The target is an EthD family reductase from Acetobacteraceae.

Target sequence: MFVVSVMYPTEDDTAFDFDYYMKTHIPMVQSLWTAFGVRDIRVLRGTGAPGGGQPAYLAIAHLTFPSASDFEKAVAQHGQEVMGDIPKFTNIKPLLQFSELLT

Starting nanobody, numbered sequentially along the chain: DVQLVESGGGLVQPGGSLRLSCAASGRTDFILATGWFRQAPGKAREFVVAIKALGETDDAVSLEGRFTISRDNAKNTVYLQINSLRPEDTAVYYCASEVVNFWSSKPGLGEYDYWGQGTLVTVSS

In silico complex, binder last:
């Protein structure tokens, strides 16, 4: 299984609207990308770091696809709509990482 | 792509005021932040003020609050209000936008992707 991690780094003078993210953005992504096999969308809110500091990431989402090709097709079809929704909940530019699910 | 066009520059007297406009077109729904920068003759380009997608503003401390940014979402236009103009404010003023880039692997708050051509503000000495 192919995993896309979308990570929003903790940065000064930034905002993240978790209510919009969970009630609007994530359901939209699920709806648009179900046809490409997306599943197990897991959203993490950063709460801290060892030693009591700020978390490295304010938010992380993991999206599981059957393959990298399925993700590429999903982005080709609906990526513009997903990207255009991001400024509605944050000014943080996300980082993406691709991974293989080992479990 | 996003295209940015500044307007509103000109010759003003010291102590005067001026409002600059930055009209955006193209994929304006990708904009995370819009900022104003300036470059005086022989100087490096410097940050003035920015407005973020959710409405928060950030300004350069050295400008003493004389520069106010605002946004009209219906017109896709960002404004820079400059008050109490001084001769040292003479510069070319640029607007710039930071946008979502889905394939980016680099964190980028404050990294501006698109720039306007600039508008000249001259304050008589």
């Amino acid at each position: 299984m192919f995993v896309v991690s979308v990570m929003y780094p903790t940065e000064d003078d930034t905002a993240f609207d978790f209510d919009y993210y969970m009630k609007t953005h994530i359901p939209m992504v699920q709806s648009l990308w179900t046809a490409f096999g997306v599943r197990d969308i897991r959203v993490l809110r950063g709460t801290g770091a060892p030693g009591g500091g700020q978390p490295a990431y304010l938010a992380i989402a993991h999206l599981t696809f059957p393959s990298a090709s399925d993700f590429e097709k999903a982005v080709a079809q609906h990526g513009q709509e997903v990207m255009g929704d991001i400024p509605k909940f944050t000014n943080i530019k996300p980082l993406l990482q691709f991974s293989e699910l080992l479990t | 792509d996003v295209q940015l066009v500044e307007s509103g520059g000109g010759l003003v007297q010291p102590g005067g005021s001026l409002r600059l406009s930055c009209a955006a077109s193209g994929r304006t729904d990708f904009i995370l932040a819009t900022g104003w920068f300036r470059q005086a003759p022989g100087k490096a380009r410097e940050f003035v003020v920015a407005i973020k997608a959710l409405g928060e503003t950030d300004d350069a401390v050295s400008l003493e609050g004389r520069f106010t940014i605002s946004r009209d979402n219906a017109k896709n236009t960002v404004y820079l209000q400059i008050n109490s103009l001084r001769p040292e404010d003479t510069a070319v003023y640029y607007c710039a936008s930071e946008v979502v880039n889905f394939w980016s692997s680099k964190p980028g708050l404050g990294e501006y992707d698109y720039w306007g051509q600039g508008t000249l503000v001259t304050v008589s000495s």

All structures and binding effects described here are predictions from computer models, not measurements.

## Asp113Glu

Asp113 in the binder's CDR3 forms a salt bridge with target Lys93, so what does lengthening it by one carbon do? The variant is a far poorer predicted binder, and the starting design stays in the lead. No reliable pose emerges. Since the charge is unchanged, the site may depend on aspartate's shorter reach.

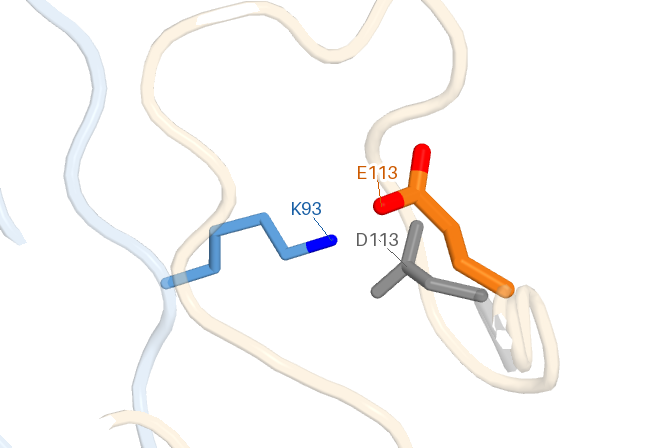
Asp113Glu is overlaid on the starting pose near target Lys93, with the old side chain gray, the new one orange and the target blue. The close-ups each come from a single predicted structure, whose polar contacts are dashed; some don't hold up in repeat predictions, and the text doesn't count them.

## Asp58Tyr

Asp58 in CDR2 lies close to another acid, target Asp13. How does tyrosine fare there? It gives a better predicted binder, which becomes the current lead. Tyr58 only grazes Asp13, so relief of charge repulsion is the likely benefit. Binder Lys52 loses its hold on Asp13, while Ala53 and Leu54 gain backbone hydrogen bonds to target Asn91.

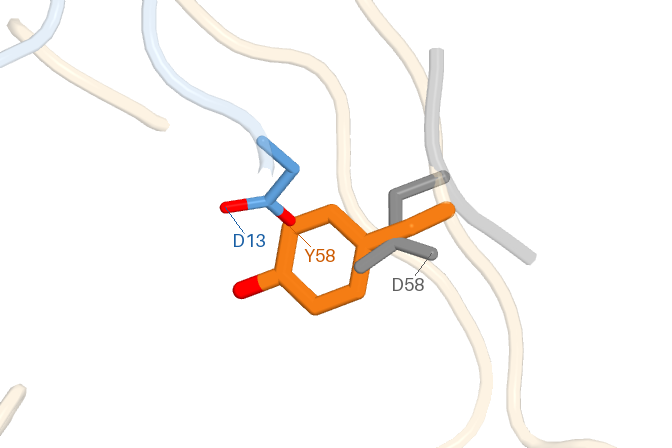
Asp58Tyr is shown beside target Asp13.

## Ala53Tyr + Lys106Tyr

Ala53 in CDR2 rests against target Pro87 and bonds to Asn91, while Lys106 in CDR3 just brushes target Leu95. What if both become tyrosine? Predicted binding is far poorer, with no dependable pose. A ring may crowd alanine's site, but the two effects cannot be separated.

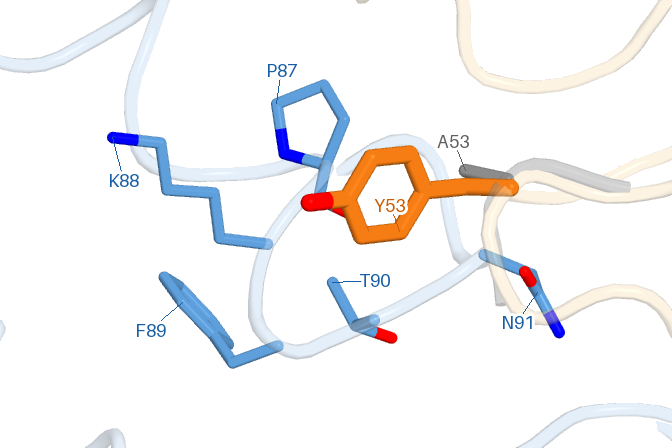
Ala53Tyr is overlaid on the lead's pose beside target residues Pro87 to Asn91.

## Asn101Asp

Asn101 in CDR3 has no lasting contact with the target. Does a negative charge matter here? Predicted binding is essentially unchanged, and the current lead stays. Asp101 also makes no consistent contact, which probably explains the indifference.

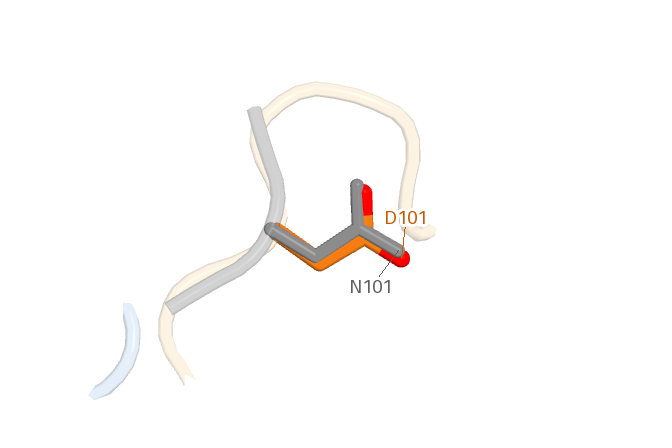
Asn101Asp is shown with no target residue near enough to draw.

## Phe30Leu

Phe30 in CDR1 lies against Gln80, Met83 and Gly84 on a target helix. What does a smaller hydrophobic residue do? This variant is a better predicted binder and takes over as the current lead. Leu30 keeps only the Met83 contact. It may sit against the helix more comfortably than a ring, though the contacts alone do not explain the gain.

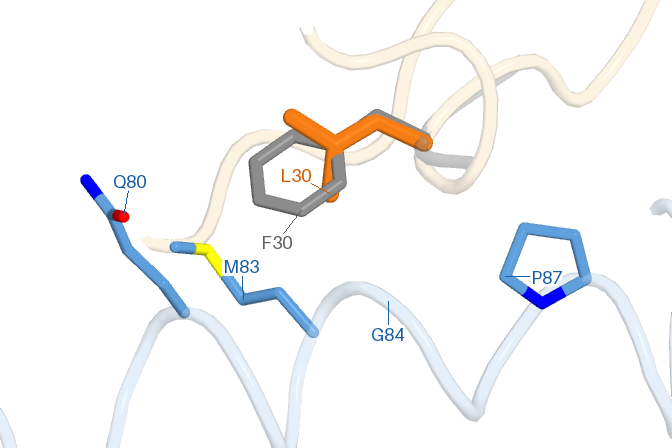
Phe30Leu is shown with target Gln80, Met83, Gly84 and Pro87.

## Ile31Pro + Phe102Leu

Ile31 in CDR1 skims target Pro87, and Phe102 in CDR3 nestles among target Val82, Met83, Ile86 and Leu96. How do proline and leucine do in their places? Together they make a far poorer predicted binder, without a trustworthy pose. Proline could distort CDR1, or leucine could underfill the hydrophobic patch.

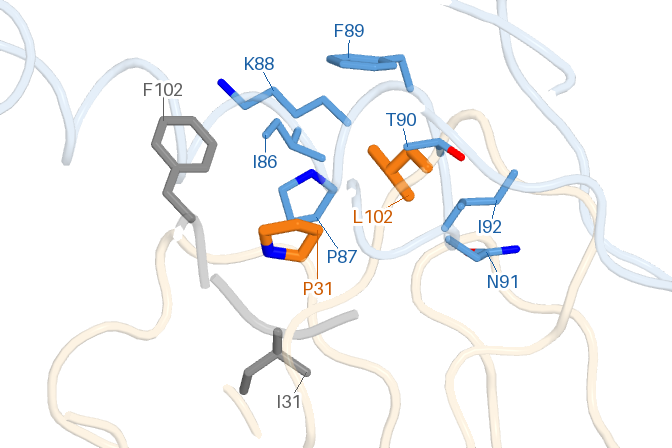
Ile31Pro + Phe102Leu is overlaid on the lead's pose beside target residues Ile86 to Ile92.

## Arg27Ser + Leu32Tyr

In CDR1, Arg27 hydrogen-bonds to the side chain and backbone of target Gln80, and Leu32 touches target Pro87, Asn91 and Lys93. What follows from shrinking one and enlarging the other? The result is a far poorer predicted binder. Ser27 hardly reaches Gln80. Tyr32 trades Pro87 for packing and a hydrogen bond at target Ile92, and binder Ala53 loses its bond to Asn91. The new bond seemingly cannot offset the losses, though neither substitution is tested alone.

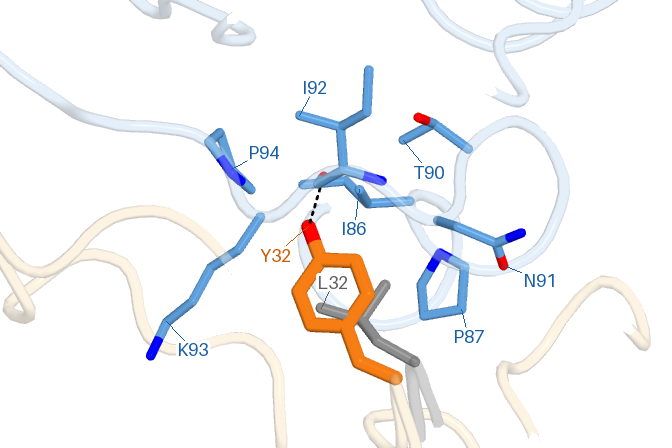
Leu32Tyr is shown with target Ile86, Pro87 and residues Thr90 to Pro94.

## Glu56Lys + Asn101Asp

Glu56 in CDR2 hydrogen-bonds to target Asn91, while Asn101 still has no regular partner. What does a charge reversal do alongside Asn101Asp? A better predicted binder results, and both substitutions enter the current lead. Lys56 lightly touches target Asp13 and Asn91, and Asp101 grazes target Met83 and Lys93. Binder Tyr58 now packs against Asp13 and bonds to its backbone, while Ala53 replaces Leu54 in packing against Asn91.

Asn101Asp alone was neutral in an earlier lead, so Lys56 is the likelier contributor. Its positive charge plausibly suits the acidic target loop around Asp13.

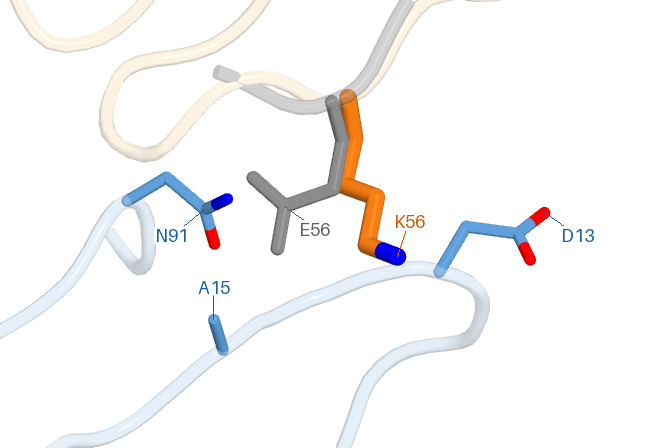
Glu56Lys is shown with target Asp13, Ala15 and Asn91.

## Leu30Val

Leu30 contacts target Met83, so what happens if it shrinks to valine? The variant is about as good a predicted binder, and the current lead keeps leucine. Val30 still reaches Met83, although binder Arg27 and Tyr58 each lose a hydrogen bond. A modest aliphatic side chain appears sufficient.

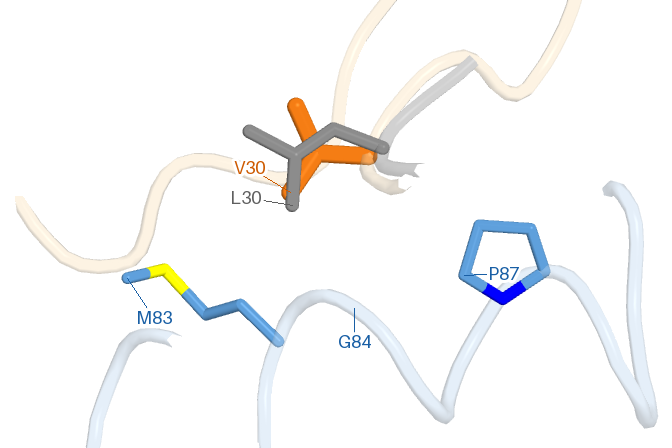
Leu30Val is shown with target Met83, Gly84 and Pro87.

## Lys52Asn

Lys52 in CDR2 leans on target Asn91. How does a shorter, neutral residue compare? It makes a poorer predicted binder. Asn52 still touches Asn91, but neighboring Ala53 loses both its packing and its bond there. Lysine may help position the loop, and its charge may complement the target's nearby acids.

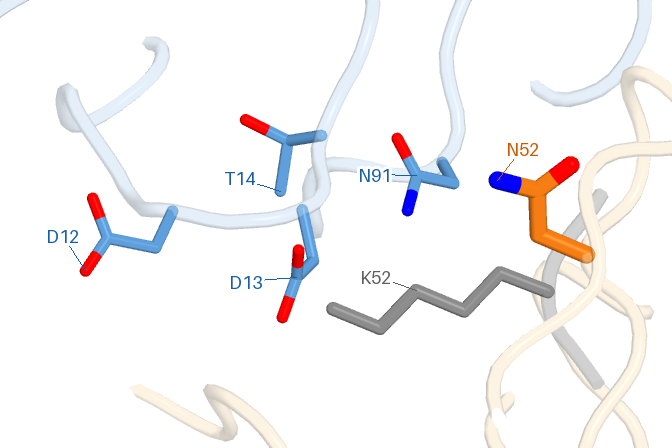
Lys52Asn is shown with target Asp12, Asp13, Thr14 and Asn91.

## Glu98Gln

Glu98 in CDR3 packs against target Lys93. Does its charge count? Predicted binding stays level, so the current lead is retained. Gln98 makes the same contact, suggesting that this position supplies packing while binder Asp113 supplies the charge pairing.

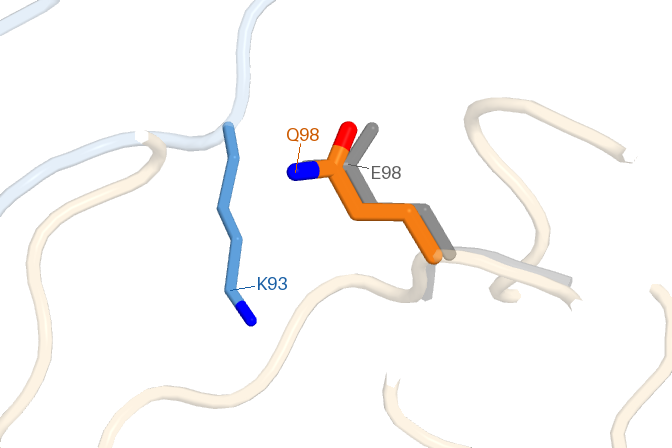
Glu98Gln is shown beside target Lys93.

## Leu54Ile

Leu54 in CDR2 sits against target Phe89 and Thr90. What does its isomer do? Isoleucine yields a poorer predicted binder. It keeps both contacts and adds target Ala15, yet binder Ala53 lets go of Asn91. Branching nearer the backbone may shift the loop.

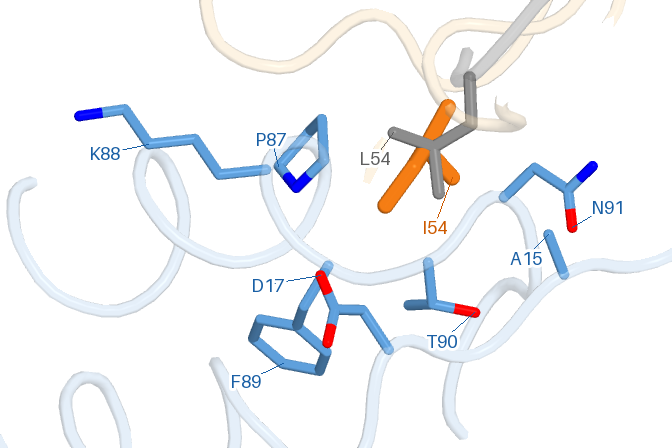
Leu54Ile is shown with target Ala15, Asp17 and residues Pro87 to Asn91.

## Lys52Gln + Asp113Tyr

Lys52 touches target Asn91, and Asp113 pairs with target Lys93. What happens when both lose their charge? This is a far poorer predicted binder. Gln52 keeps Asn91 and bonds to the backbone of target Asp13, but Tyr113 finds no stable partner. The salt bridge disappears, as do backbone bonds from binder Val99 to Lys93 and from Ala53 to Asn91. Both positions were sensitive alone, so both may contribute.

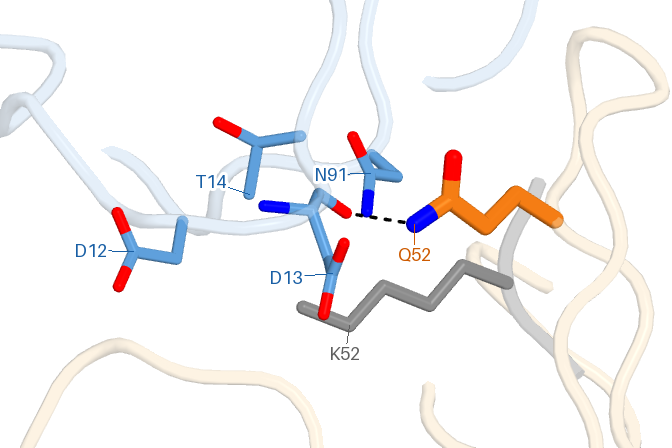
Lys52Gln is shown with target Asp12, Asp13, Thr14 and Asn91.

## Ala53Ser + Phe102Tyr

Ala53 packs and bonds at target Asn91, while Phe102 meets target Val82, Met83, Ile86 and Leu96. What does adding a hydroxyl to each do? The pair gives a poorer predicted binder. Ser53 leaves Asn91 for target Pro87 and a bond to the Thr90 backbone, and Tyr102 loses Leu96. Either a displaced CDR2 or a polar group in the hydrophobic patch could be responsible.

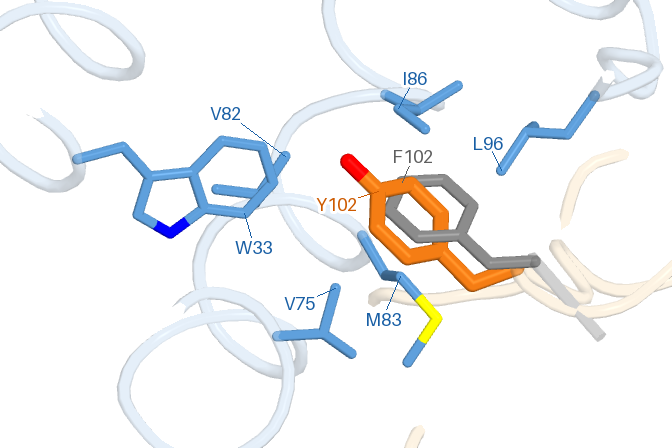
Phe102Tyr is shown with target Trp33, Val75, Val82, Met83, Ile86 and Leu96.

## Leu54Lys

How does a long, charged side chain fare where Leu54 meets target Phe89 and Thr90? The variant is a poorer predicted binder. Like isoleucine, Lys54 keeps those contacts and adds target Ala15, while binder Ala53 loses Asn91. The shared pattern suggests that leucine's particular shape keeps CDR2 seated.

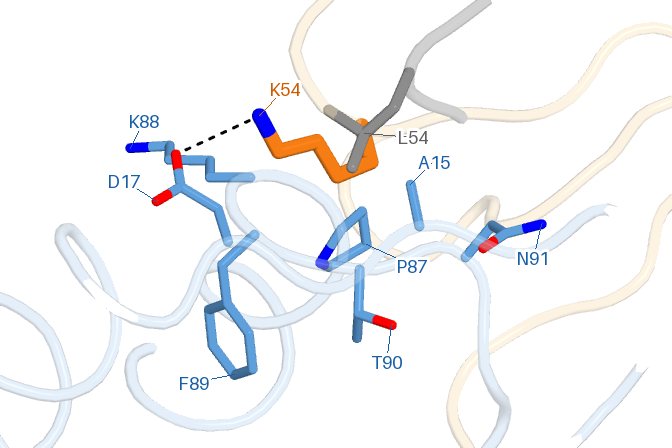
Leu54Lys is shown with target Ala15, Asp17 and residues Pro87 to Asn91.

## Ala53His + Leu109Phe

Ala53 holds target Asn91, and Leu109 in CDR3 touches target Glu11. What do rings at both positions bring? They produce a poorer predicted binder. Phe109 keeps Glu11, but His53 has no persistent contact, and binder Tyr58 comes away from target Asp13. These losses point toward CDR2 without proving histidine responsible.

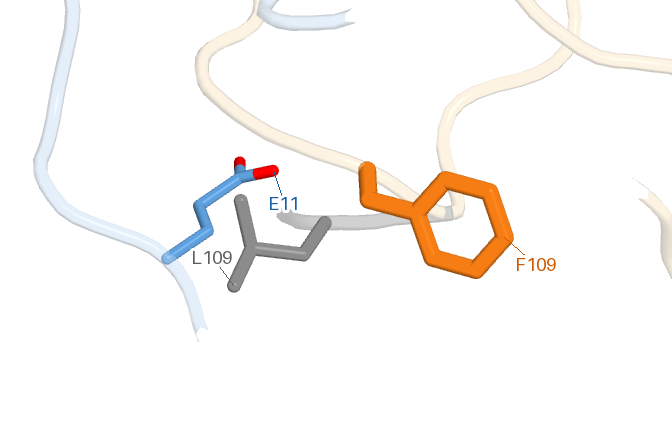
Leu109Phe is shown beside target Glu11.

## Ala53Met

Can flexible methionine stand in for Ala53 against target Asn91? On its own, it makes a poorer predicted binder. Met53 makes no lasting contact, and binder Tyr58 again loses target Asp13. As with histidine, extra bulk probably keeps CDR2 from approaching closely.

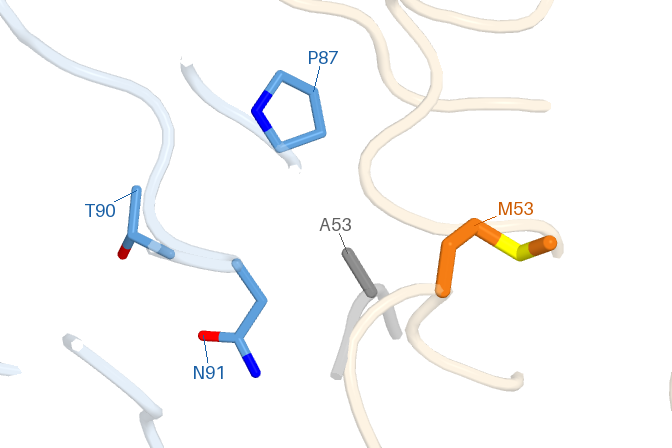
Ala53Met is shown with target Pro87, Thr90 and Asn91.

## What the predictions favor

The best design carries Phe30Leu + Glu56Lys + Asp58Tyr + Asn101Asp. It is a far better predicted binder than the starting design, and its interface is modelled with confidence.

Final sequence: DVQLVESGGGLVQPGGSLRLSCAASGRTDLILATGWFRQAPGKAREFVVAIKALGKTYDAVSLEGRFTISRDNAKNTVYLQINSLRPEDTAVYYCASEVVDFWSSKPGLGEYDYWGQGTLVTVSS

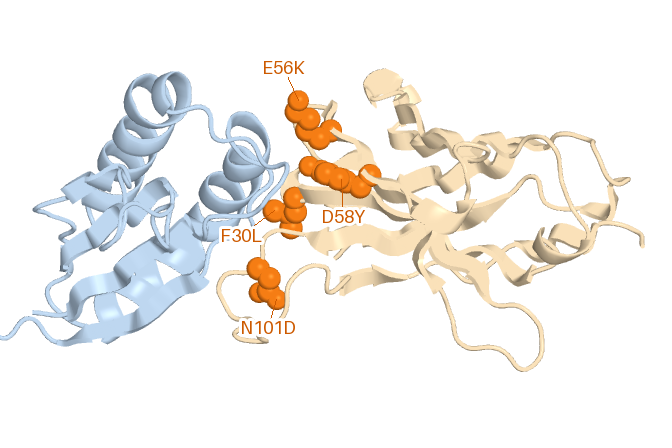
The final complex shows the target in pale blue, the binder in pale orange and the substituted side chains as orange spheres.

The predictions favor hydrophobic coverage of the target surface around Met83, Ile86 and Pro87. Binder Leu32, Val100 and Phe102 provide it, with leucine or valine at position 30, while Trp103 meets target Phe71, Val75 and Phe98. At the edge, binder Arg27 hydrogen-bonds to target Gln80. Target Lys93 is best served by a short acid at binder position 113 and a backbone bond from Val99, whereas position 98 can be glutamate or glutamine.

In CDR2, the models prefer Lys52, a small Ala53 and Leu54, which together fit against target Phe89, Thr90 and Asn91. Near target Asp13 they favor tyrosine at binder position 58 and probably lysine at 56. The changes to avoid are acids facing that target loop, bulk at position 53, and replacements for Asp113, even one that keeps its charge.